A protein surface made mostly of loops poses a mixed chemical problem. It exposes backbone amides and carbonyls, which are content in water, beside nonpolar side chains that are not, and a binder must cover the second kind without stranding the first. The target here, Golgi-associated plant pathogenesis-related protein 1-like from the fish group Percomorphaceae, presents such a surface, and the binder is a 71-residue miniprotein.

Target sequence: MAEAGFRQEFLETHNKLRELHNASPLKYNSELNAAAQKWAEYLVTKGDLDHSKTEDGENVFFMSSSKPIKATGKEAVDSWYSEIKDYDWNNPGFQSNTGHFTQVVWKSSTELGVGVGVTTDGNTLFVVGQYRPPGNVLGSFPENVDKKSSE

Starting binder sequence: RREREAYAEAVAIFERVAAENPEASDNELAVLAGDRARELRREGRASYLVMRGFAYFLKQKFDGLQFDPDQ

The predicted pose of the binder on its target:
Amino acid sequence: MAEAGFRQEFLETHNKLRELHNASPLKYNSELNAAAQKWAEYLVTKGDLDHSKTEDGENVFFMSSSKPIKATGKEAVDSWYSEIKDYDWNNPGFQSNTGHFTQVVWKSSTELGVGVGVTTDGNTLFVVGQYRPPGNVLGSFPENVDKKSSE
Amino acid sequence: RREREAYAEAVAIFERVAAENPEASDNELAVLAGDRARELRREGRASYLVMRGFAYFLKQKFDGLQFDPDQ
């Protein structure tokens, strides 16, 4: 269950990074929040990452600790965005290790949802982000993933 | 049934492209297989259910990659 502060940070972090890449800000969609939360709760019971059968875009994240986690809304987004270091700007397209980054900055996505699940011991956290319209559409990377606007 | 057969046909499209392009990168395979699937769709040789199966296959194989079965 995502707390209000977590949700605010999750959205703000996306929109700061999206601005750097010339992508319009996202806004929350209640259907996406509900679907993402349902999936995050499922991932807790599964104990591992998996994608749902949604037709919306989806990023998934988990982290574990030896102590109960106090995660912020920024951590998952920064982890997803960090894949930018591996993106091949000379051959824009799908890469198996950059798909979270490209979804974060995907220009045509306009709506966002977030779900958070925590294990009973509090030591593992799952975060699910969902995006509408979906990003990472094969053939559409060049027009949807811009370089940072400041060269 | 029909969904299982459509999925198997979708997987076969990808596997044939992969076999024909053994040195292609993951990105190249996704593009080539997607192009082939759309070609078959235009020729009436792949049903819409096959195209949905293909989209699901790519999403699973390539960690969330989206393929629009309507294009």

Nothing here has been tested at the bench: the structures and all effects on binding are a model's predictions.

The starting binder meets the target through helix 2 (N27, A30), helix 3 (R52, Y56, K59) and the loop that follows (F62, D63, L65, Q66). Each design edits the template, meaning the best binder so far, and is compared with it. Edited positions always belong to the binder.

Design 1 is Y56F/F62Q. Y56, on helix 3, lies against target K53, and F62, in the loop, against target F94. The predicted effect is negative, and the starting binder remains the template. The model cannot place the variant with confidence. Replacing an aromatic ring with a polar amide may deprive target F94 of a nonpolar partner, although the two edits are not separated here.

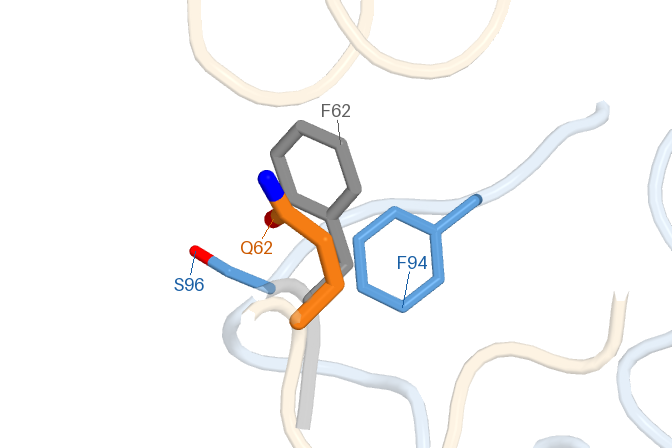
F62Q beside target F94 and S96, with the old side chain in gray, the new one in orange and target residues in blue. Each close-up shows one of several predicted models, with close polar atoms joined by dashes; the text counts only contacts that most of the models share.

Design 2, Y56F/Q66T, pairs the same helix edit with a different loop edit. Q66 touches target P134, N136 and V137, and its backbone hydrogen-bonds to the backbones of N136 and L138. The pair is predicted to be advantageous and becomes the template. F56 still rests on target K53, while T66 keeps the backbone pairing and adds a hydrogen bond to the backbone of target G135. Binder Q60 also gains contact with target D50 and H51. Threonine's preference for extended backbones may help, though neither edit is isolated. Since Y56F can be accommodated, F62Q becomes the likelier culprit in design 1.

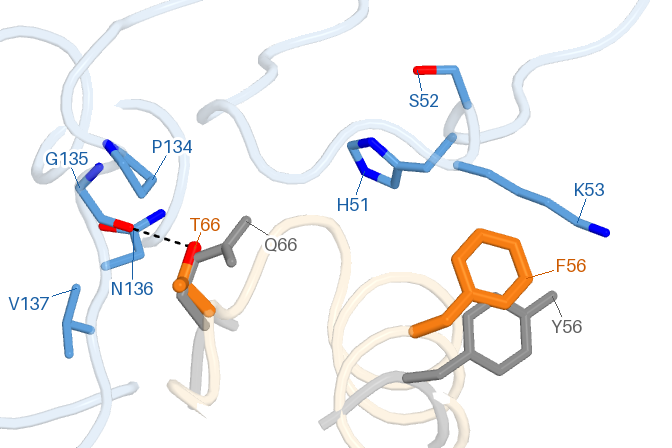
Q66T and Y56F with target H51, S52, K53 and P134 through V137.

Design 3 makes the single edit G34L on helix 2, where the glycine only grazes target L138. The predicted effect is strongly negative, and no reliable complex emerges. A glycine with so little contact may still matter by leaving room for the helix to approach the target.

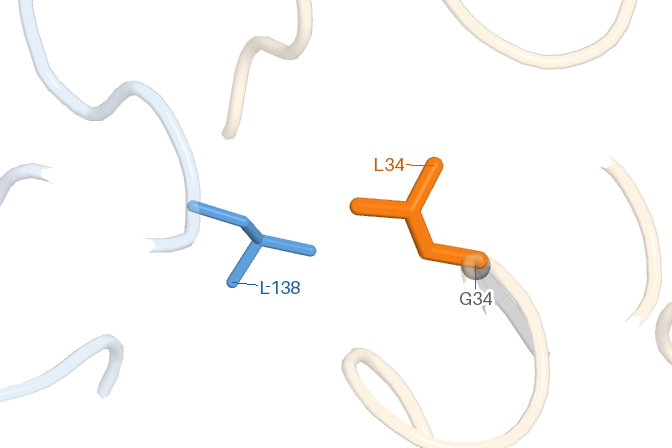
G34L next to target L138.

In design 4, F56I/G64A, the edits fall on the ring that meets target K53 and on a loop glycine whose backbone hydrogen-bonds to target H51. The combination is predicted to be damaging. With no dependable structure, the cost could lie in the β-branched isoleucine on helix 3, in an altered loop, or in both.

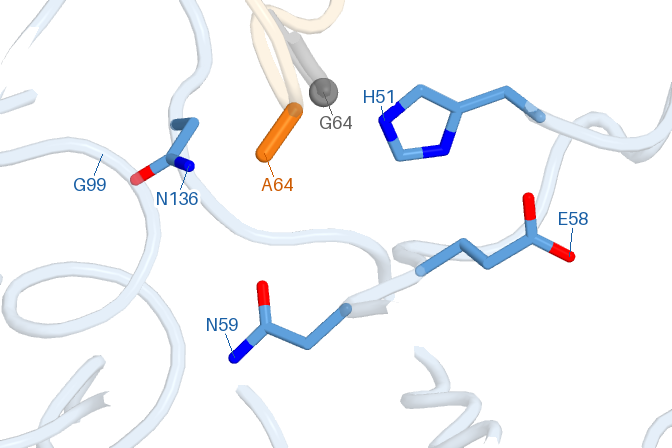
G64A among target H51, E58, N59, G99 and N136.

Design 5, L65V/T66R, changes neighbors in the loop. L65 nestles against target F94, L138 and F141, and T66 runs alongside target residues 134 to 138. The model predicts a large negative effect and leaves the binding mode uncertain. Valine may be too short to reach leucine's partners, and arginine may fit poorly in threonine's place.

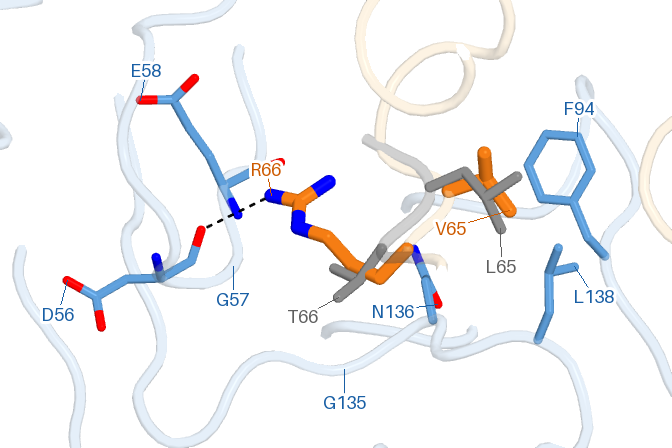
T66R and L65V with target D56, G57, E58, F94, G135, N136 and L138.

Design 6 combines N27D/G64L. In the template, N27 on helix 2 touches target F94 and Q95 and hydrogen-bonds to their backbones, while G64 has its backbone bond to target H51. The predicted effect is positive, and both edits pass into the template.

The binder shifts on the target. D27 now hydrogen-bonds to both the side chain and the backbone of target S96, a natural arrangement for a carboxylate. L64 lies against target G99 and H100, and its backbone bonds to target N136. Binder Q71 gains a hydrogen bond to target S140, while F56 leaves target K53 and K59 loses contacts too. Polar anchoring and new nonpolar packing could both contribute, so the credit stays with the pair.

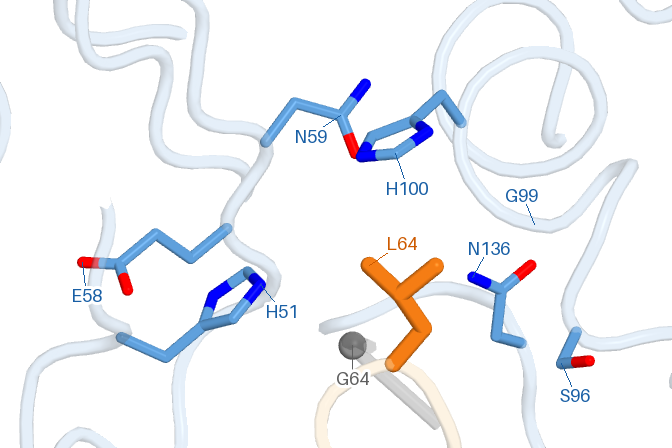
G64L amid target H51, E58, N59, S96, G99, H100 and N136.

Design 7 is L64I/L65V. The first leucine covers target G99 and H100, and the second now contacts target F94 and L138. These edits are predicted to be severely damaging, and the model settles on no trustworthy arrangement. Both preserve hydrophobicity but move branching next to the backbone, which suggests that shape matters. L65V has now appeared in two poor designs, though never alone.

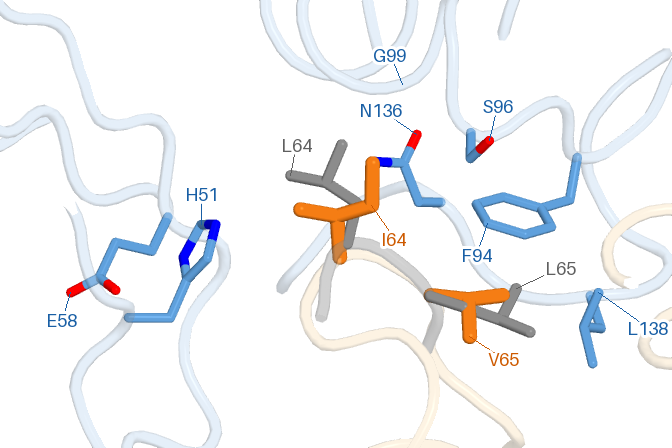
L64I and L65V with target H51, E58, F94, S96, G99, N136 and L138.

Design 8, R38Y/L64P, replaces a helix 2 arginine that hydrogen-bonds to the backbone of target L138, along with the leucine that meets target G99, H100 and N136. The predicted effect is again strongly negative. No convincing complex is available to apportion blame. Tyrosine may not reproduce arginine's bond, and proline both restricts the loop and removes a backbone NH.

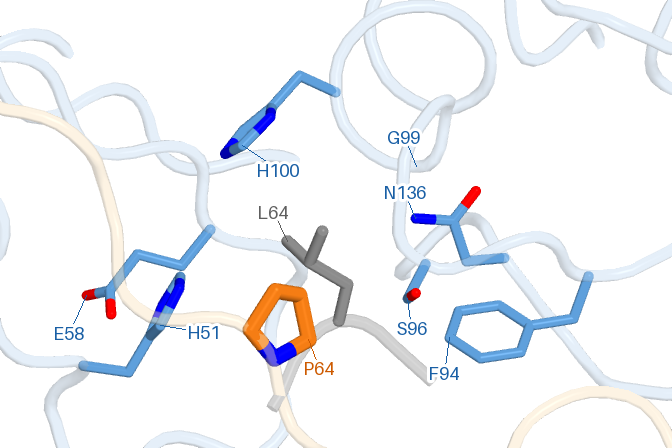
L64P, overlaid on the template's pose, with target H51, E58, F94, S96, G99, H100 and N136.

Design 9 carries F67L alone, at a loop residue that leans on target L138. Although conservative on paper, it is predicted to be highly damaging, and the binder's placement becomes uncertain. The broad ring may be needed to cover L138 or to brace the binder's own loop.

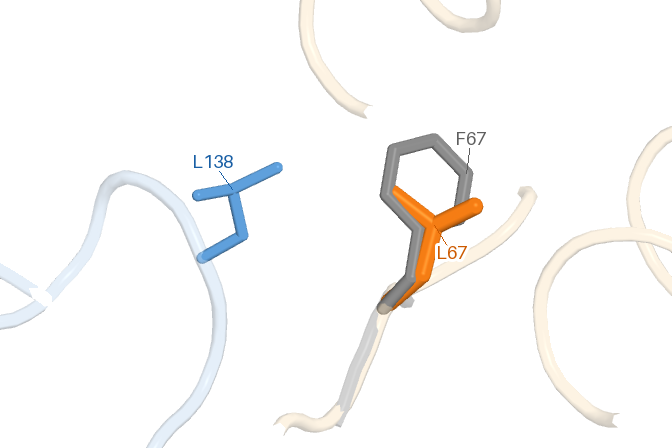
F67L beside target L138.

Design 10 introduces D63L, where the loop aspartate sits against target H51. The predicted effect is negative. Leucine touches the same histidine, so the contacts do not explain the loss, but a more hydrophobic side chain is evidently not enough.

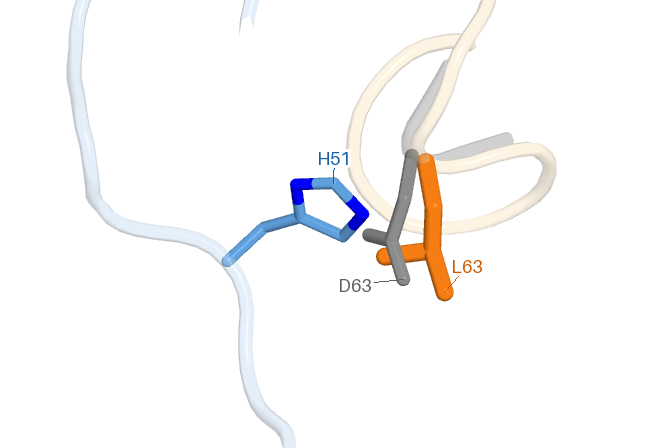
D63L beside target H51.

Design 11 is D27L/D68W. D27 contacts target F94, Q95 and S96, hydrogen-bonding to the serine, whereas D68 in the loop only brushes target V137. A large negative effect is predicted, with no credible docked structure. Leucine's side chain cannot accept hydrogen bonds, though the bulky tryptophan could be just as responsible.

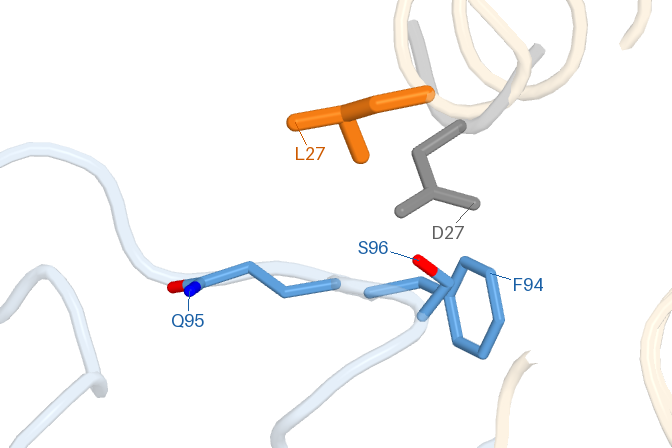
D27L with target F94, Q95 and S96.

Design 12, D27K, changes only the aspartate bonded to target S96. This is predicted to be very damaging, and the model finds no secure position for the binder. Lysine is long, positive and a hydrogen-bond donor. The site seems to prefer a short side chain with an accepting oxygen, which both asparagine and aspartate offer.

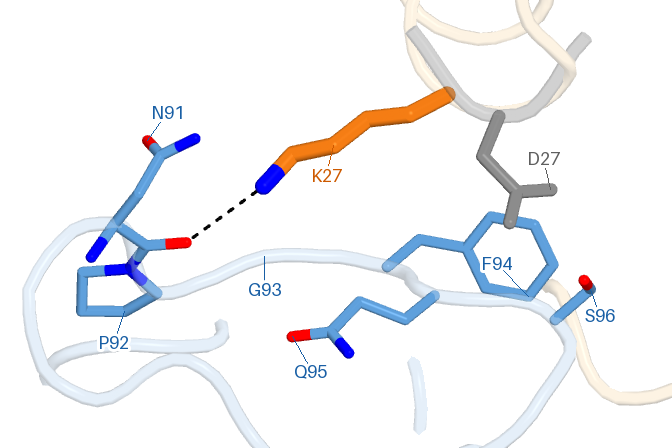
D27K facing target N91 through S96.

Design 13 makes the edit A30E on helix 2, where alanine is just within reach of target L138. The predicted effect is sharply negative. The structure is unresolved, but a larger, charged group would plausibly be crowded and cut off from water beside this nonpolar patch.

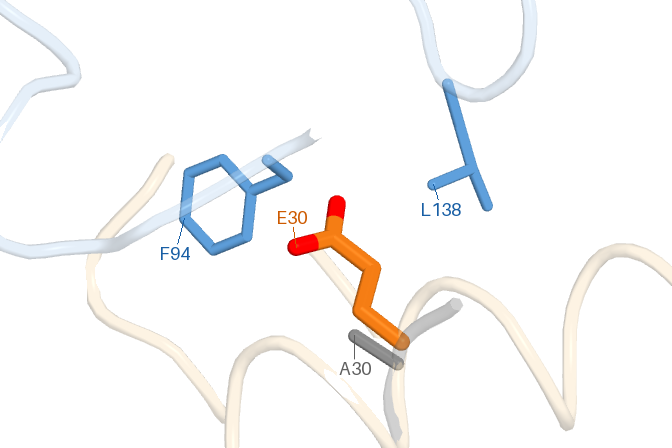
A30E, overlaid on the template's pose, near target F94 and L138.

In design 14, L65M, methionine replaces the leucine lying against target F94 and L138. The edit is predicted to be damaging. M65 keeps both partners, and binder R52 gains a salt bridge with target E55, but binder F62 loses its contact with target F94. The flexible chain may fill the space less snugly and disturb its neighbors.

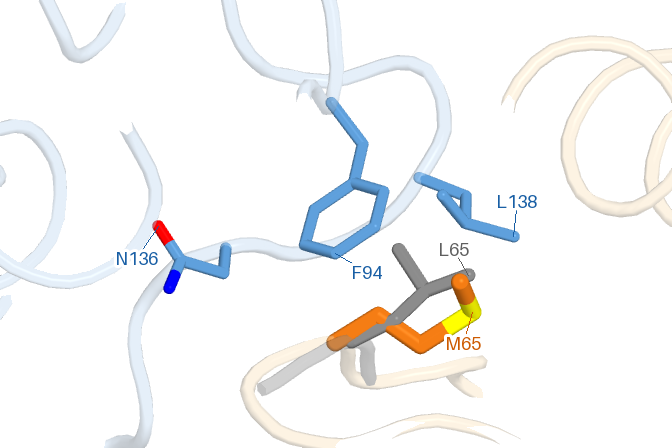
L65M with target F94, N136 and L138.

Design 15, G34M/L65Q, alters two residues near target L138: the helix glycine that skims it, and the loop leucine that contacts both it and target F94. The predicted effect is strongly negative, and no clear binding mode results. Added bulk at 34 and a polar amide at 65 are each plausible causes.

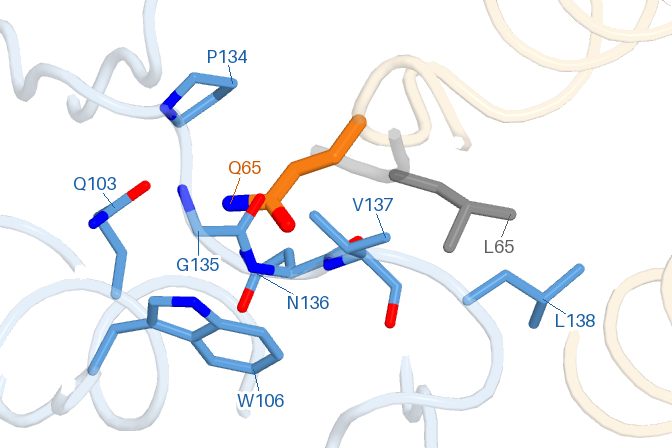
L65Q, overlaid on the template's pose, with target Q103, W106 and P134 through L138.

Design 16 places G34V by itself at the glycine bordering target L138. It is predicted to be severely damaging, and the complex is again poorly defined. Valine, leucine and methionine all appear in much poorer designs here, consistent with a lack of space, although alanine is untested.

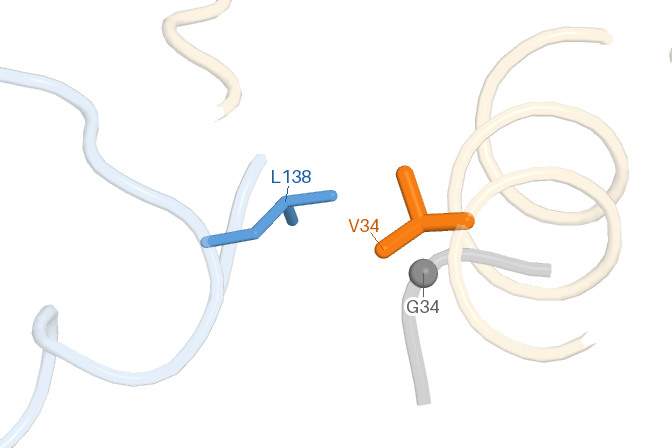
G34V next to target L138.

Design 17, L65G, removes the side chain that contacts target F94 and L138. The model predicts a large negative effect and cannot dock the variant convincingly. Glycine presumably leaves a gap and loosens the loop. Taken with the other substitutions, this suggests that position 65 needs both the size and the shape of leucine.

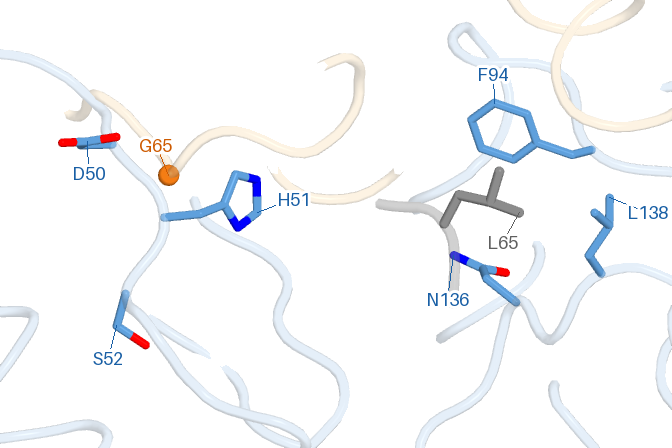
L65G, overlaid on the template's pose, with target D50, H51, S52, F94, N136 and L138.

Design 18 is L64R, at the leucine that packs against target G99 and H100 and bonds through its backbone to target N136. The predicted effect is negative. Arginine gives up those interactions and touches target H51 instead, while binder D63 gains a hydrogen bond to that histidine. The exchange suggests that leucine's fit is worth more than the new contacts.

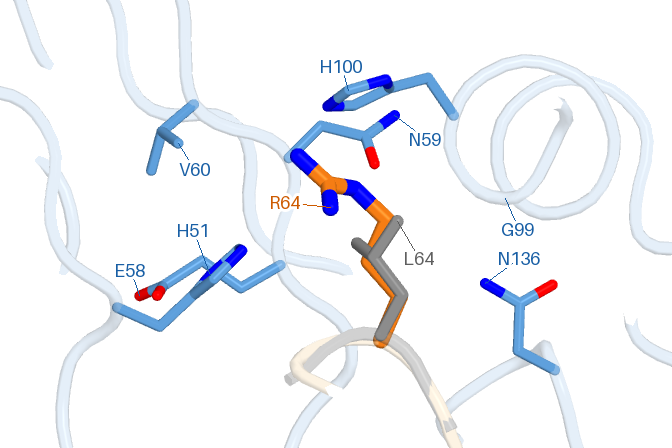
L64R among target H51, E58, N59, V60, G99, H100 and N136.

Design 19, D63P, returns to the loop aspartate resting on target H51. The edit is predicted to be highly advantageous and is carried forward. Proline touches the same histidine, so the contacts alone do not account for the gain. Since leucine also removes the charge yet fares worse, a likelier explanation is that proline's ring holds the loop near its bound conformation.

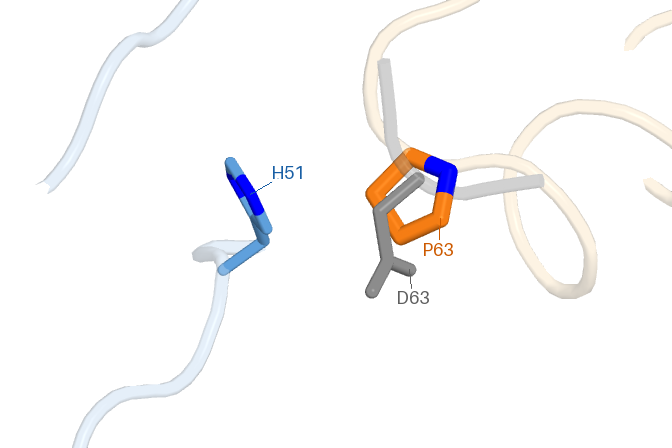
D63P beside target H51.

Design 19 is the best overall. It differs from the start by N27D/Y56F/D63P/G64L/Q66T, is predicted to be far better, and has a confidently modelled interface.

Final binder sequence: RREREAYAEAVAIFERVAAENPEASDDELAVLAGDRARELRREGRASYLVMRGFAFFLKQKFPLLTFDPDQ

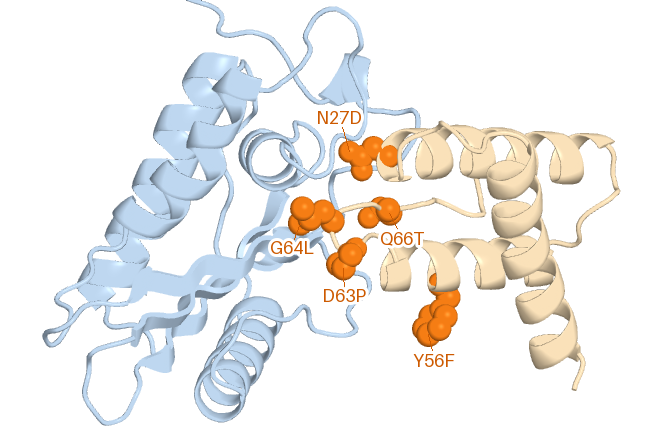
The final complex, with the target in pale blue, the binder in pale orange and side chains that differ from the start as orange spheres.

For this target, the predictions favor a well-shaped binder loop that combines nonpolar packing with backbone hydrogen bonds. Proline at 63 meets target H51, leucine at 64 covers target G99 and H100, and F62 and L65 share target F94, with L65 also reaching target L138. Threonine at 66 pairs with the target backbone from G135 to L138, and position 67 prefers phenylalanine to leucine. Helix 2 supports the loop with a short hydrogen-bond acceptor at 27 for target S96, and with V31 and R38 at target L138. Binder Q71 adds a bond to target S140, though neither it nor V31 is varied here.

The predictions disfavor bulk at 34, glutamate at 30, long positive side chains at 27 or 64, and anything tried in place of leucine at 65. Hydrophobicity alone is a poor guide on this surface, where the preferred side chains appear to be those that fit the space and keep the loop's backbone aligned with the target's.